Mutational analysis of a nanobody designed against a polymerase beta nucleotidyltransferase domain

The starting design was a 113-residue nanobody, modelled against a partly helical surface of a bacterial polymerase beta nucleotidyltransferase domain-containing protein. No binding measurements enter this account, and every structure and outcome is a prediction. Residues are numbered sequentially along each chain, without an antibody numbering scheme.

Target sequence: MINNDIKEIKDSLFSIAPYIFSNRPVLFAYLYGSYATGNVHPFSDLDIGVYIDDVPDLKYLELELSLSLEIDAKIESDVRTEVRIINNLPLVVIGNIITEGSLIYSINENIRVDFEVYVRKAYFDFLPVIRRYQNTYTDSAVC

Starting nanobody sequence: DVQLVESGGGLVQPGGSLRLSCAASESIYDIFLMAWYRQGPGEQRELVAVITIGGYPNYADSVKGRFTISRDNAKNMVYLLMSNLRPEDTAVYYCNRNNKSPWGQGTQVTVSS

Structure prediction before any mutation:
């Protein structure tokens, strides 16, 4: 895959995201993974994380699949899109997404900014505490 | 489990105001989104408003400009100030986090002329 093809896929994604996400219970979304970092390989997925509201857990897989298929249908490429709802992912994963990813959609920038502040406080400010606790215990039976 | 107790509902005339309260049994300091939902007779529960831990709200289109959500994290309280009420606002109102069980009993709001 050449660099122009990667740029065209990303530009297309930015162009279609408002139309796709504005009709869904999505508060904000990030492009992450290889397409965000630029380290794309022939089998790389287009990884998209969405923060949602008002969807029962039982509907998560259906929403992820529906969004993935809708994006694939609108992007003129053979790339496979993988949408993931990020609401309940581990803090480490969410932290990596917001630090290394690119924002592609936001319903309200104040909500998105407050989310990133919230994650940063919970993840980055507590990371030294978590690492100190892990280094102190060698017996995994407690964990 | 966070137990949630809604209060402040009642019967009002169109154009009236009510303030709903939600008391949580446990701290809400760590909860990113708190929300108000409503359910009319024979309808599915629908989102009315959300508020972030930092106090930034978002509203359903049907209530924008009329309702104000707020939260007091120190008191474990969430509020919904409803103004210029309409008959279509008649519903049982619930507070919740991220559409999760258990739900409270809700508080009935009835708007009738």
């Amino acid at each position: 895959m050449i660099n122009n093809d990667i740029k065209e896929i990303k530009d297309s994604l930015f162009s279609i995201a408002p139309y796709i996400f504005s009709n869904r219970p999505v508060l904000f979304a990030y492009l992450y993974g290889s397409y965000a970092t630029g380290n794309v390989h022939p089998f790389s997925d287009l990884d998209i994380g969405v923060y949602i509201d008002d969807v029962p857990d039982l509907k998560y897989l259906e929403l992820e699949l529906s969004l993935s298929l809708e994006i694939d249908a609108k992007i003129e490429s053979d790339v496979r899109t993988e949408v993931r709802i990020i609401n309940n992912l581990p803090l480490v994963v969410i932290g990596n997404i917001i630090t290394e990813g690119s924002l592609i959609y936001s319903i309200n920038e104040n909500i998105r900014v407050d989310f990133e502040v919230y994650v940063r406080k919970a993840y980055f400010d507590f990371l030294p505490v978590i690492r100190r606790y892990q280094n102190t215990y060698t017996d995994s039976a407690v964990c | 489990d966070v137990q949630l107790v809604e209060s402040g509902g009642g019967l009002v005339q169109p154009g009236g105001s009510l303030r709903l309260s939600c008391a949580a049994s446990e701290s809400i300091y760590d909860i990113f989104l708190m929300a108000w939902y409503r359910q009319g007779p024979g309808e599915q529960r629908e989102l009315v408003a959300v508020i972030t831990i930092g106090g930034y709200p978002n509203y359903a289109d049907s209530v924008k400009g009329r309702f104000t959500i707020s939260r007091d994290n120190a008191k474990n309280m969430v509020y919904l100030l409803m103004s210029n009420l309409r008959p279509e606002d008649t519903a049982v109102y619930y507070c919740n986090r991220n559409n999760k069980s258990p739900w409270g009993q809700g508080t009935q709001v009835t708007v009738s002329s």

In CDR1, Phe32 rested against the target's Tyr51, Asp114, Phe115 and Tyr118, and Asp30 made a backbone hydrogen bond to Tyr118. In CDR2, Thr52, Ile53, Gly54 and Tyr56 lay along the target's helical residues Asn110, Ile111, Asp114 and Tyr118. Framework Leu47 and CDR3 Asn99 met the target's loop residue Asp54. Each variant was built on, and compared with, the best design so far, termed the template.

The variant carrying T52V and P57L in CDR2 was predicted to bind more weakly than the template. Thr52 had touched the target's Ile111 and hydrogen-bonded to its Asp114, whereas Pro57 had no consistent contact. The variant could not be placed reliably. Valine resembles threonine in shape but lacks the hydroxyl, so a lost hydrogen bond is a plausible cause, although removing the proline may also have altered the loop.

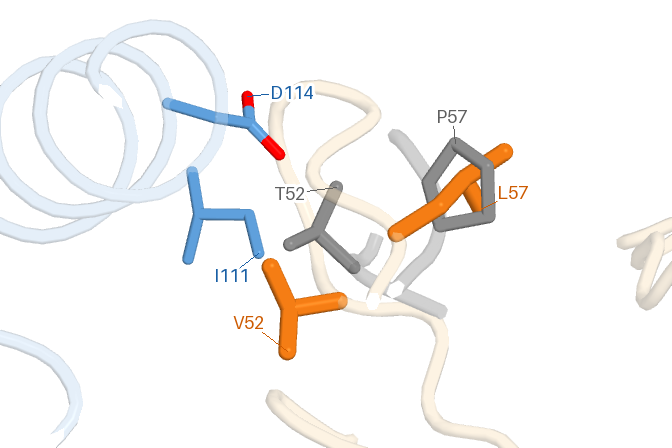
T52V and P57L overlaid on the template's pose near target Ile111 and Asp114, with old side chains in gray, new ones in orange and target residues in blue. Throughout, dashed lines are the polar contacts of just the one model drawn; only those that persist from model to model count as bonds in the text.

V50M in CDR2 with N99S in CDR3 gave a better predicted binder. Val50 had only grazed the target's Asp53, while the longer methionine reached its Leu27, a suitably nonpolar partner. Ser99 stayed against the target's Asp54 without the hydrogen bond that Asn99 had made. The new hydrophobic contact may explain the gain, but neither mutation was tested alone. Both entered the template.

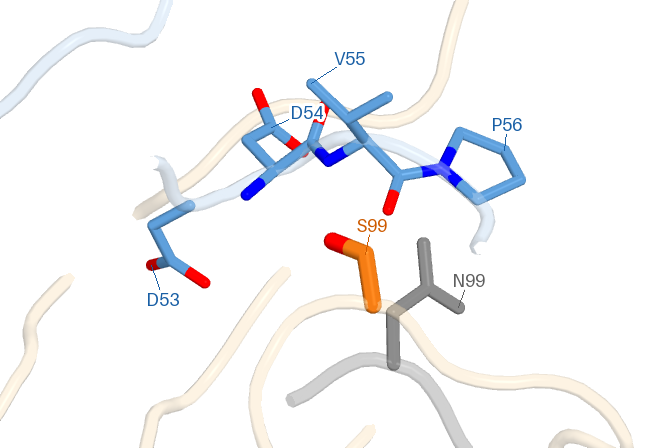
N99S beside target Asp53, Asp54, Val55 and Pro56.

When F32D in CDR1 and K100R in CDR3 were evaluated, the result was a far looser predicted binder than the template. Phe32 had sat among the target's Tyr51, Asp114, Phe115 and Tyr118, and Lys100 had hydrogen-bonded to its Asn88. No dependable binding mode remained. Aspartate would bring a negative charge into a largely aromatic site beside another carboxylate, which seems more disruptive than exchanging two basic residues, though the pair left this unresolved.

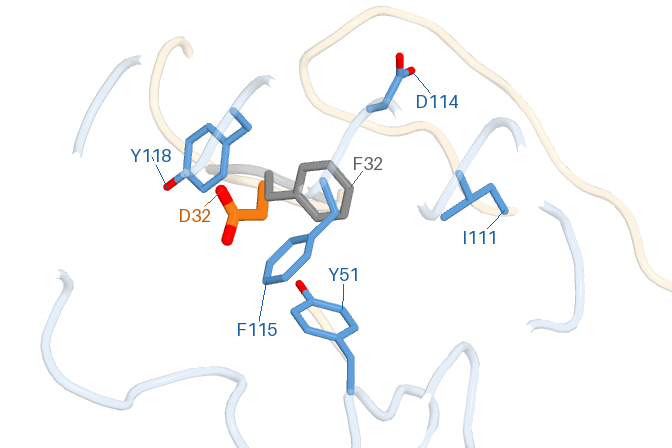
F32D overlaid on the template's pose, with target Tyr51, Ile111, Asp114, Phe115 and Tyr118.

With S99H in CDR3, predicted binding held steady. Histidine kept the serine's contact with the target's Asp54 and extended to its Pro56. This loop apparently had room for a ring but offered little in return, and Ser99 was retained.

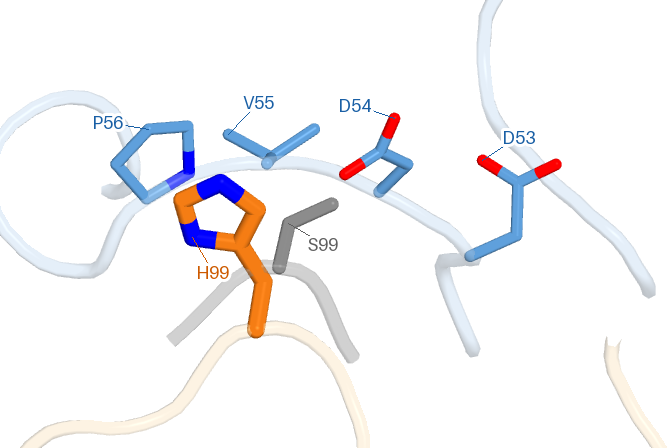
S99H beside target Asp53, Asp54, Val55 and Pro56.

The variant combining Y56Q in CDR2 and N98R in CDR3 was expected to bind more weakly than the template. Tyr56 had lain against the target's Asn108, Asn110 and Ile111, hydrogen-bonding to Asn110, whereas glutamine touched Asn110 and Asp114 without such a bond. Asn98 had brushed the target's Ile52, Asp53, Val55, Tyr60 and Asn87, while arginine bonded to Asn88 instead. Either mutation could have been responsible.

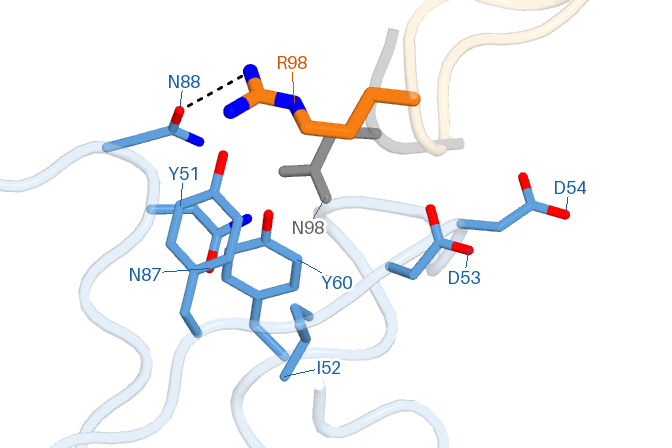
N98R with target Tyr51, Ile52, Asp53, Asp54, Tyr60, Asn87 and Asn88.

G54I in CDR2 with S101H in CDR3 made a much worse predicted binder. Gly54 had been in marginal contact with the target's Asp114, Ser101 had no regular partner, and the variant found no convincing position on the target. A β-branched residue can strain a turn built around glycine, but an effect of the histidine could not be excluded.

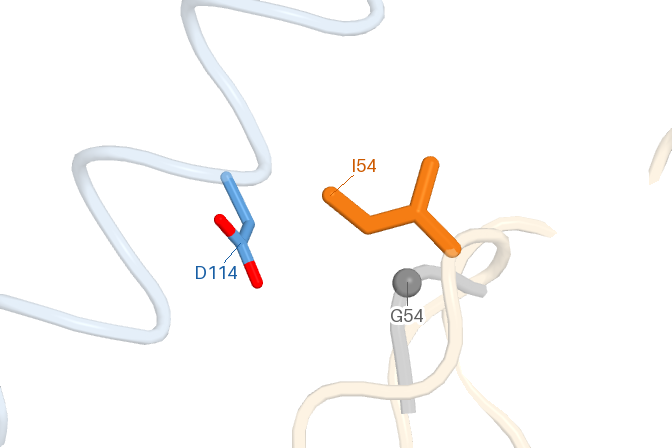
G54I beside target Asp114.

Evaluation of N98K and S101D, both in CDR3, yielded a looser predicted binder than the template. Lysine gave up the asparagine's light contacts around the target's Ile52, Asp53 and Asn87 and only skimmed Asn88. Position 101 made no lasting contact before or after. As with arginine, a long basic side chain at position 98 seemed to point away from the original site, although both had been tested alongside another mutation.

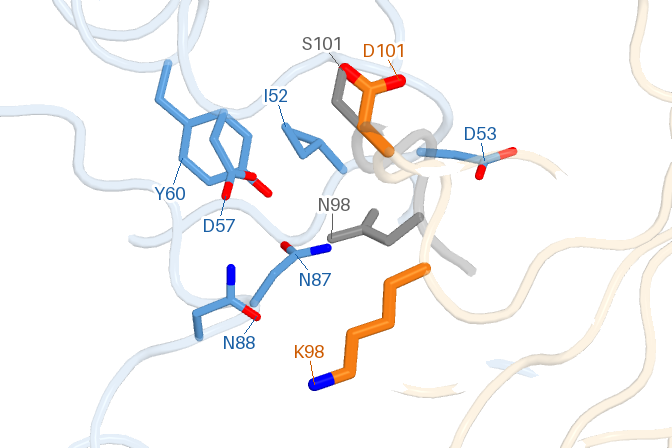
N98K and S101D with target Ile52, Asp53, Asp57, Tyr60, Asn87 and Asn88.

With L33I in CDR1 and T52D in CDR2, predicted binding worsened sharply. Leu33 had leaned on the target's Tyr51, and Thr52 had touched its Ile111 and bonded to Asp114. The variant's placement was uncertain. Aspartate would replace a hydrogen-bond donor with a like charge beside Asp114, so repulsion is a reasonable inference. Both replacements of Thr52 removed its hydroxyl, but neither was examined alone.

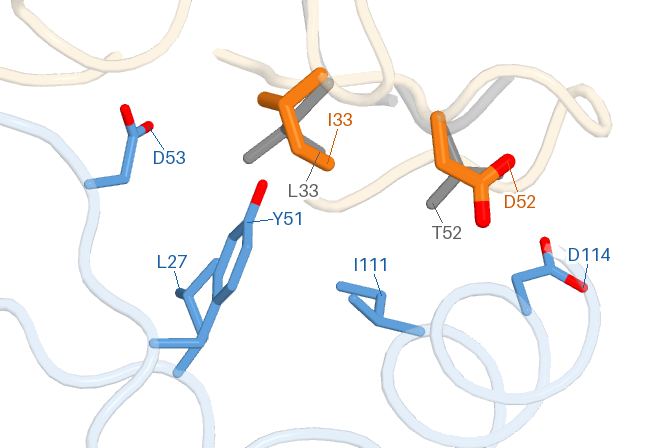
T52D and L33I overlaid on the template's pose, with target Leu27, Tyr51, Asp53, Ile111 and Asp114.

The L33R variant was predicted to bind on a par with the template. Arginine traded the leucine's contact with the target's Tyr51 for a salt bridge to its Asp53. Elsewhere, the binder's Tyr37 gained a hydrogen bond to target Asp54, and Met50 gained a contact with target Ile111 while the binder's Asn58 lost one. These changes may have cancelled out, and Leu33 was kept.

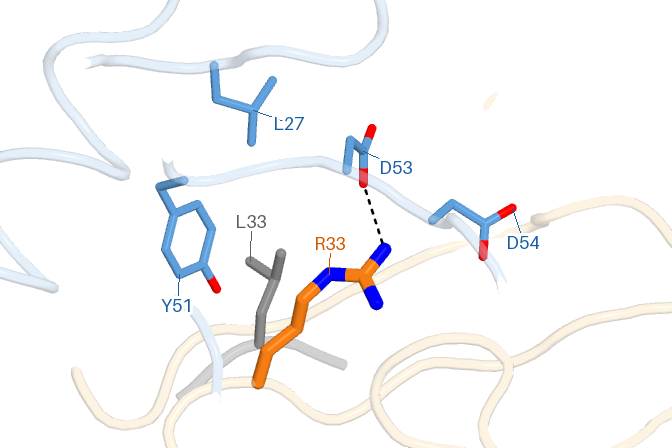
L33R with target Leu27, Tyr51, Asp53 and Asp54.

F32H produced a much worse predicted binder. The phenylalanine's contacts with the target's Tyr51, Asp114, Phe115 and Tyr118 gave way to a complex that could not be modelled with confidence. Histidine is aromatic but smaller and more polar, suggesting that the site needed a sizeable nonpolar ring.

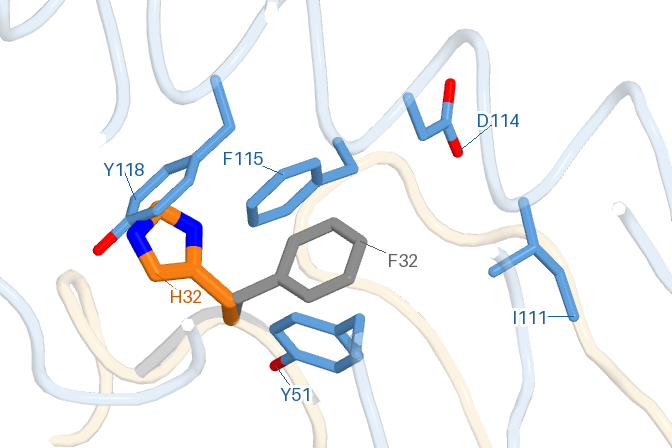
F32H overlaid on the template's pose, with target Tyr51, Ile111, Asp114, Phe115 and Tyr118.

When F32L was evaluated, the resulting binder was predicted to hold the target far more loosely than the template did. The same contacts were at stake, and again no reliable arrangement emerged. Leucine preserves hydrophobicity but has no flat face to present to the target's aromatic residues, so shape probably mattered as well as polarity.

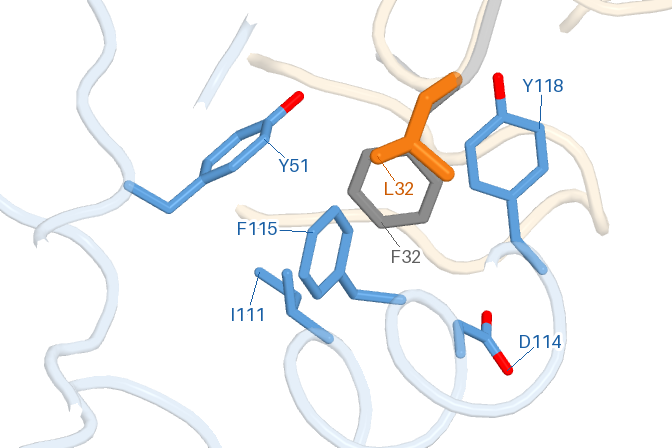
F32L overlaid on the template's pose, with target Tyr51, Ile111, Asp114, Phe115 and Tyr118.

With Y56S in CDR2, predicted binding improved. Serine relinquished the tyrosine's contacts with the target's Asn108 and Ile111 and its hydrogen bond to Asn110, but still touched Asn110 and now bonded to Asp114. A hydroxyl close to the backbone appeared well placed for this carboxylate, which the longer glutamine had touched without bonding. The mutation was carried into the template.

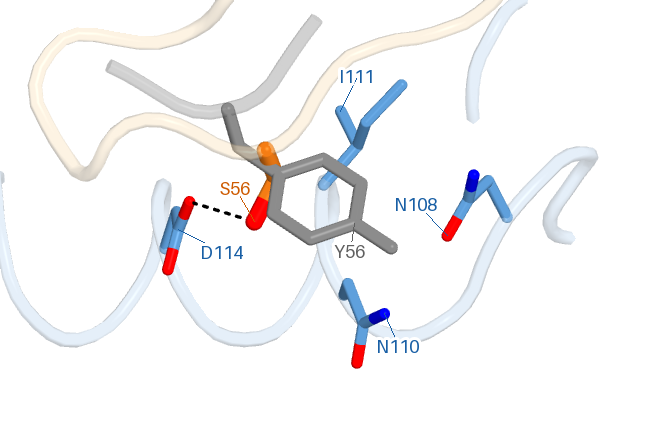
Y56S with target Asn108, Asn110, Ile111 and Asp114.

The F32H variant, rebuilt on the Ser56 template, was expected to bind far more weakly than that template. Phe32 had still occupied its site among the target's Tyr51, Asp114, Phe115 and Tyr118, and histidine again left the binding mode in doubt. The gain in CDR2 evidently did not relieve the dependence on this ring.

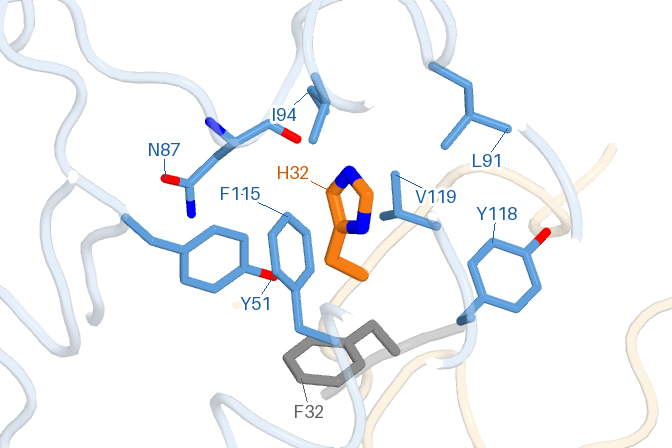
F32H with target Tyr51, Asn87, Leu91, Ile94, Phe115, Tyr118 and Val119.

N98Y in CDR3 gave a much worse predicted binder. Asn98 had lightly touched the target's Tyr51, Ile52, Asp53, Asp54 and Asn87. Tyrosine pressed against Tyr51, Ile52 and Asp53 and hydrogen-bonded to the Asp53 backbone. These closer contacts do not explain the loss, although every larger residue tried here had appeared in a poorer variant.

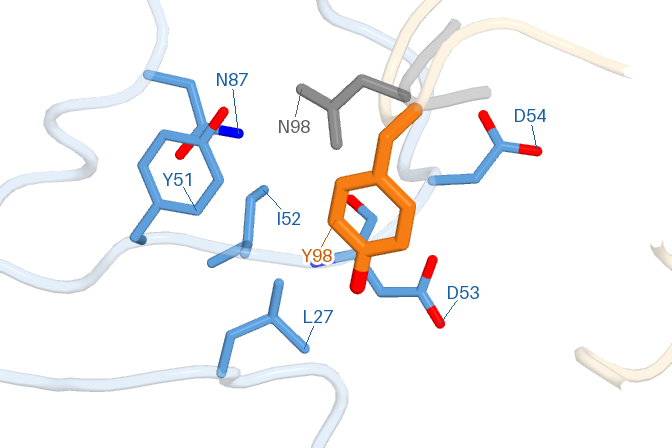
N98Y with target Leu27, Tyr51, Ile52, Asp53, Asp54 and Asn87.

Evaluation of G54Y in CDR2 yielded a tighter predicted binder than the template. Where glycine had scarcely reached the target's Asp114, tyrosine lay against Asp114, Val117 and Tyr118, and the binder's framework Tyr37 gained a contact with target Asp53. The ring probably covered helical surface that had been left exposed. Size alone was therefore unlikely to explain the earlier G54I result, which may have reflected branching or the accompanying S101H. Tyr54 joined the template.

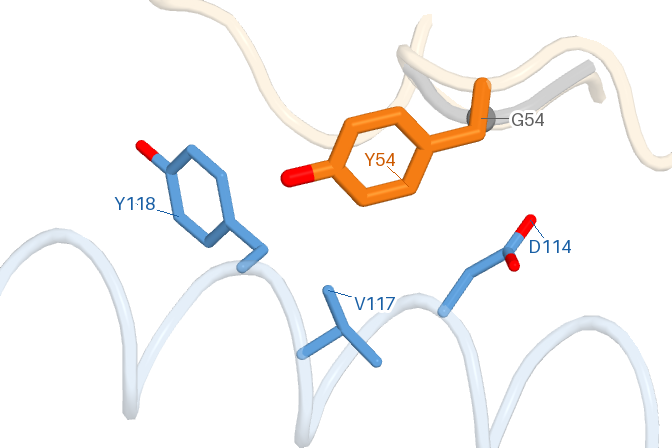
G54Y with target Asp114, Val117 and Tyr118.

With N58D in CDR2, predicted binding was essentially unchanged. Like asparagine, aspartate hydrogen-bonded to the target's Asn108 and touched Asn108 and Ile111, although the binder's Phe32 lost its contact with target Tyr51. Both side chains can accept a hydrogen bond, which may explain the tolerance. Asn58 was retained.

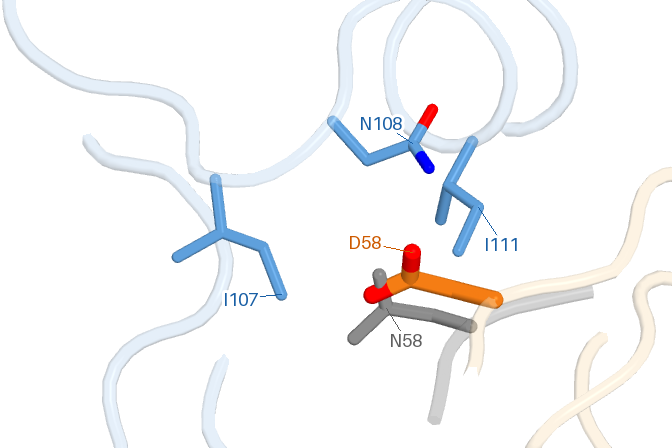
N58D with target Ile107, Asn108 and Ile111.

The best design overall carried V50M, G54Y, Y56S and N99S. It was predicted to bind far better than the starting nanobody, and its interface was modelled with confidence.

Final nanobody sequence: DVQLVESGGGLVQPGGSLRLSCAASESIYDIFLMAWYRQGPGEQRELVAMITIYGSPNYADSVKGRFTISRDNAKNMVYLLMSNLRPEDTAVYYCNRNSKSPWGQGTQVTVSS

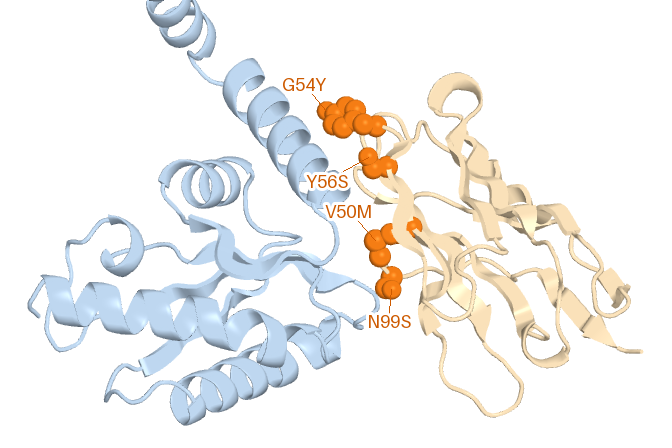
The whole final complex, with the target in pale blue, the binder in pale orange and side chains that differ from the start as orange spheres.

Taken together, the predictions favored a binder centred on the target's helical surface from Asn110 to Tyr118. They called most clearly for phenylalanine at binder position 32, set among target Tyr51, Ile111, Asp114, Phe115 and Tyr118. They also favored small hydroxyl side chains at binder positions 52 and 56 for hydrogen bonding to target Asp114, and tyrosine at binder position 54 to cover Val117 and Tyr118. Methionine at binder position 50 reached target Leu27 and Ile111, though its benefit was not separated from that of Ser99.

Around this core, the models favored compact polar residues, with the binder's Asn58 bonding to target Asn108, Asn98 to target Asn87, and Ser99 to the backbone of target Asp54. Framework Tyr37 added a hydrogen bond to target Asp53. Arginine at binder position 33, aspartate at 58 and histidine at 99 were tolerated without predicted gain. The predictions argued against smaller or more polar replacements for Phe32 and against tyrosine at position 98. Less firmly, because the mutations came in pairs, they also disfavored long basic residues at 98, isoleucine at 54, loss of the Thr52 hydroxyl, and acidic side chains facing the target's Asp114.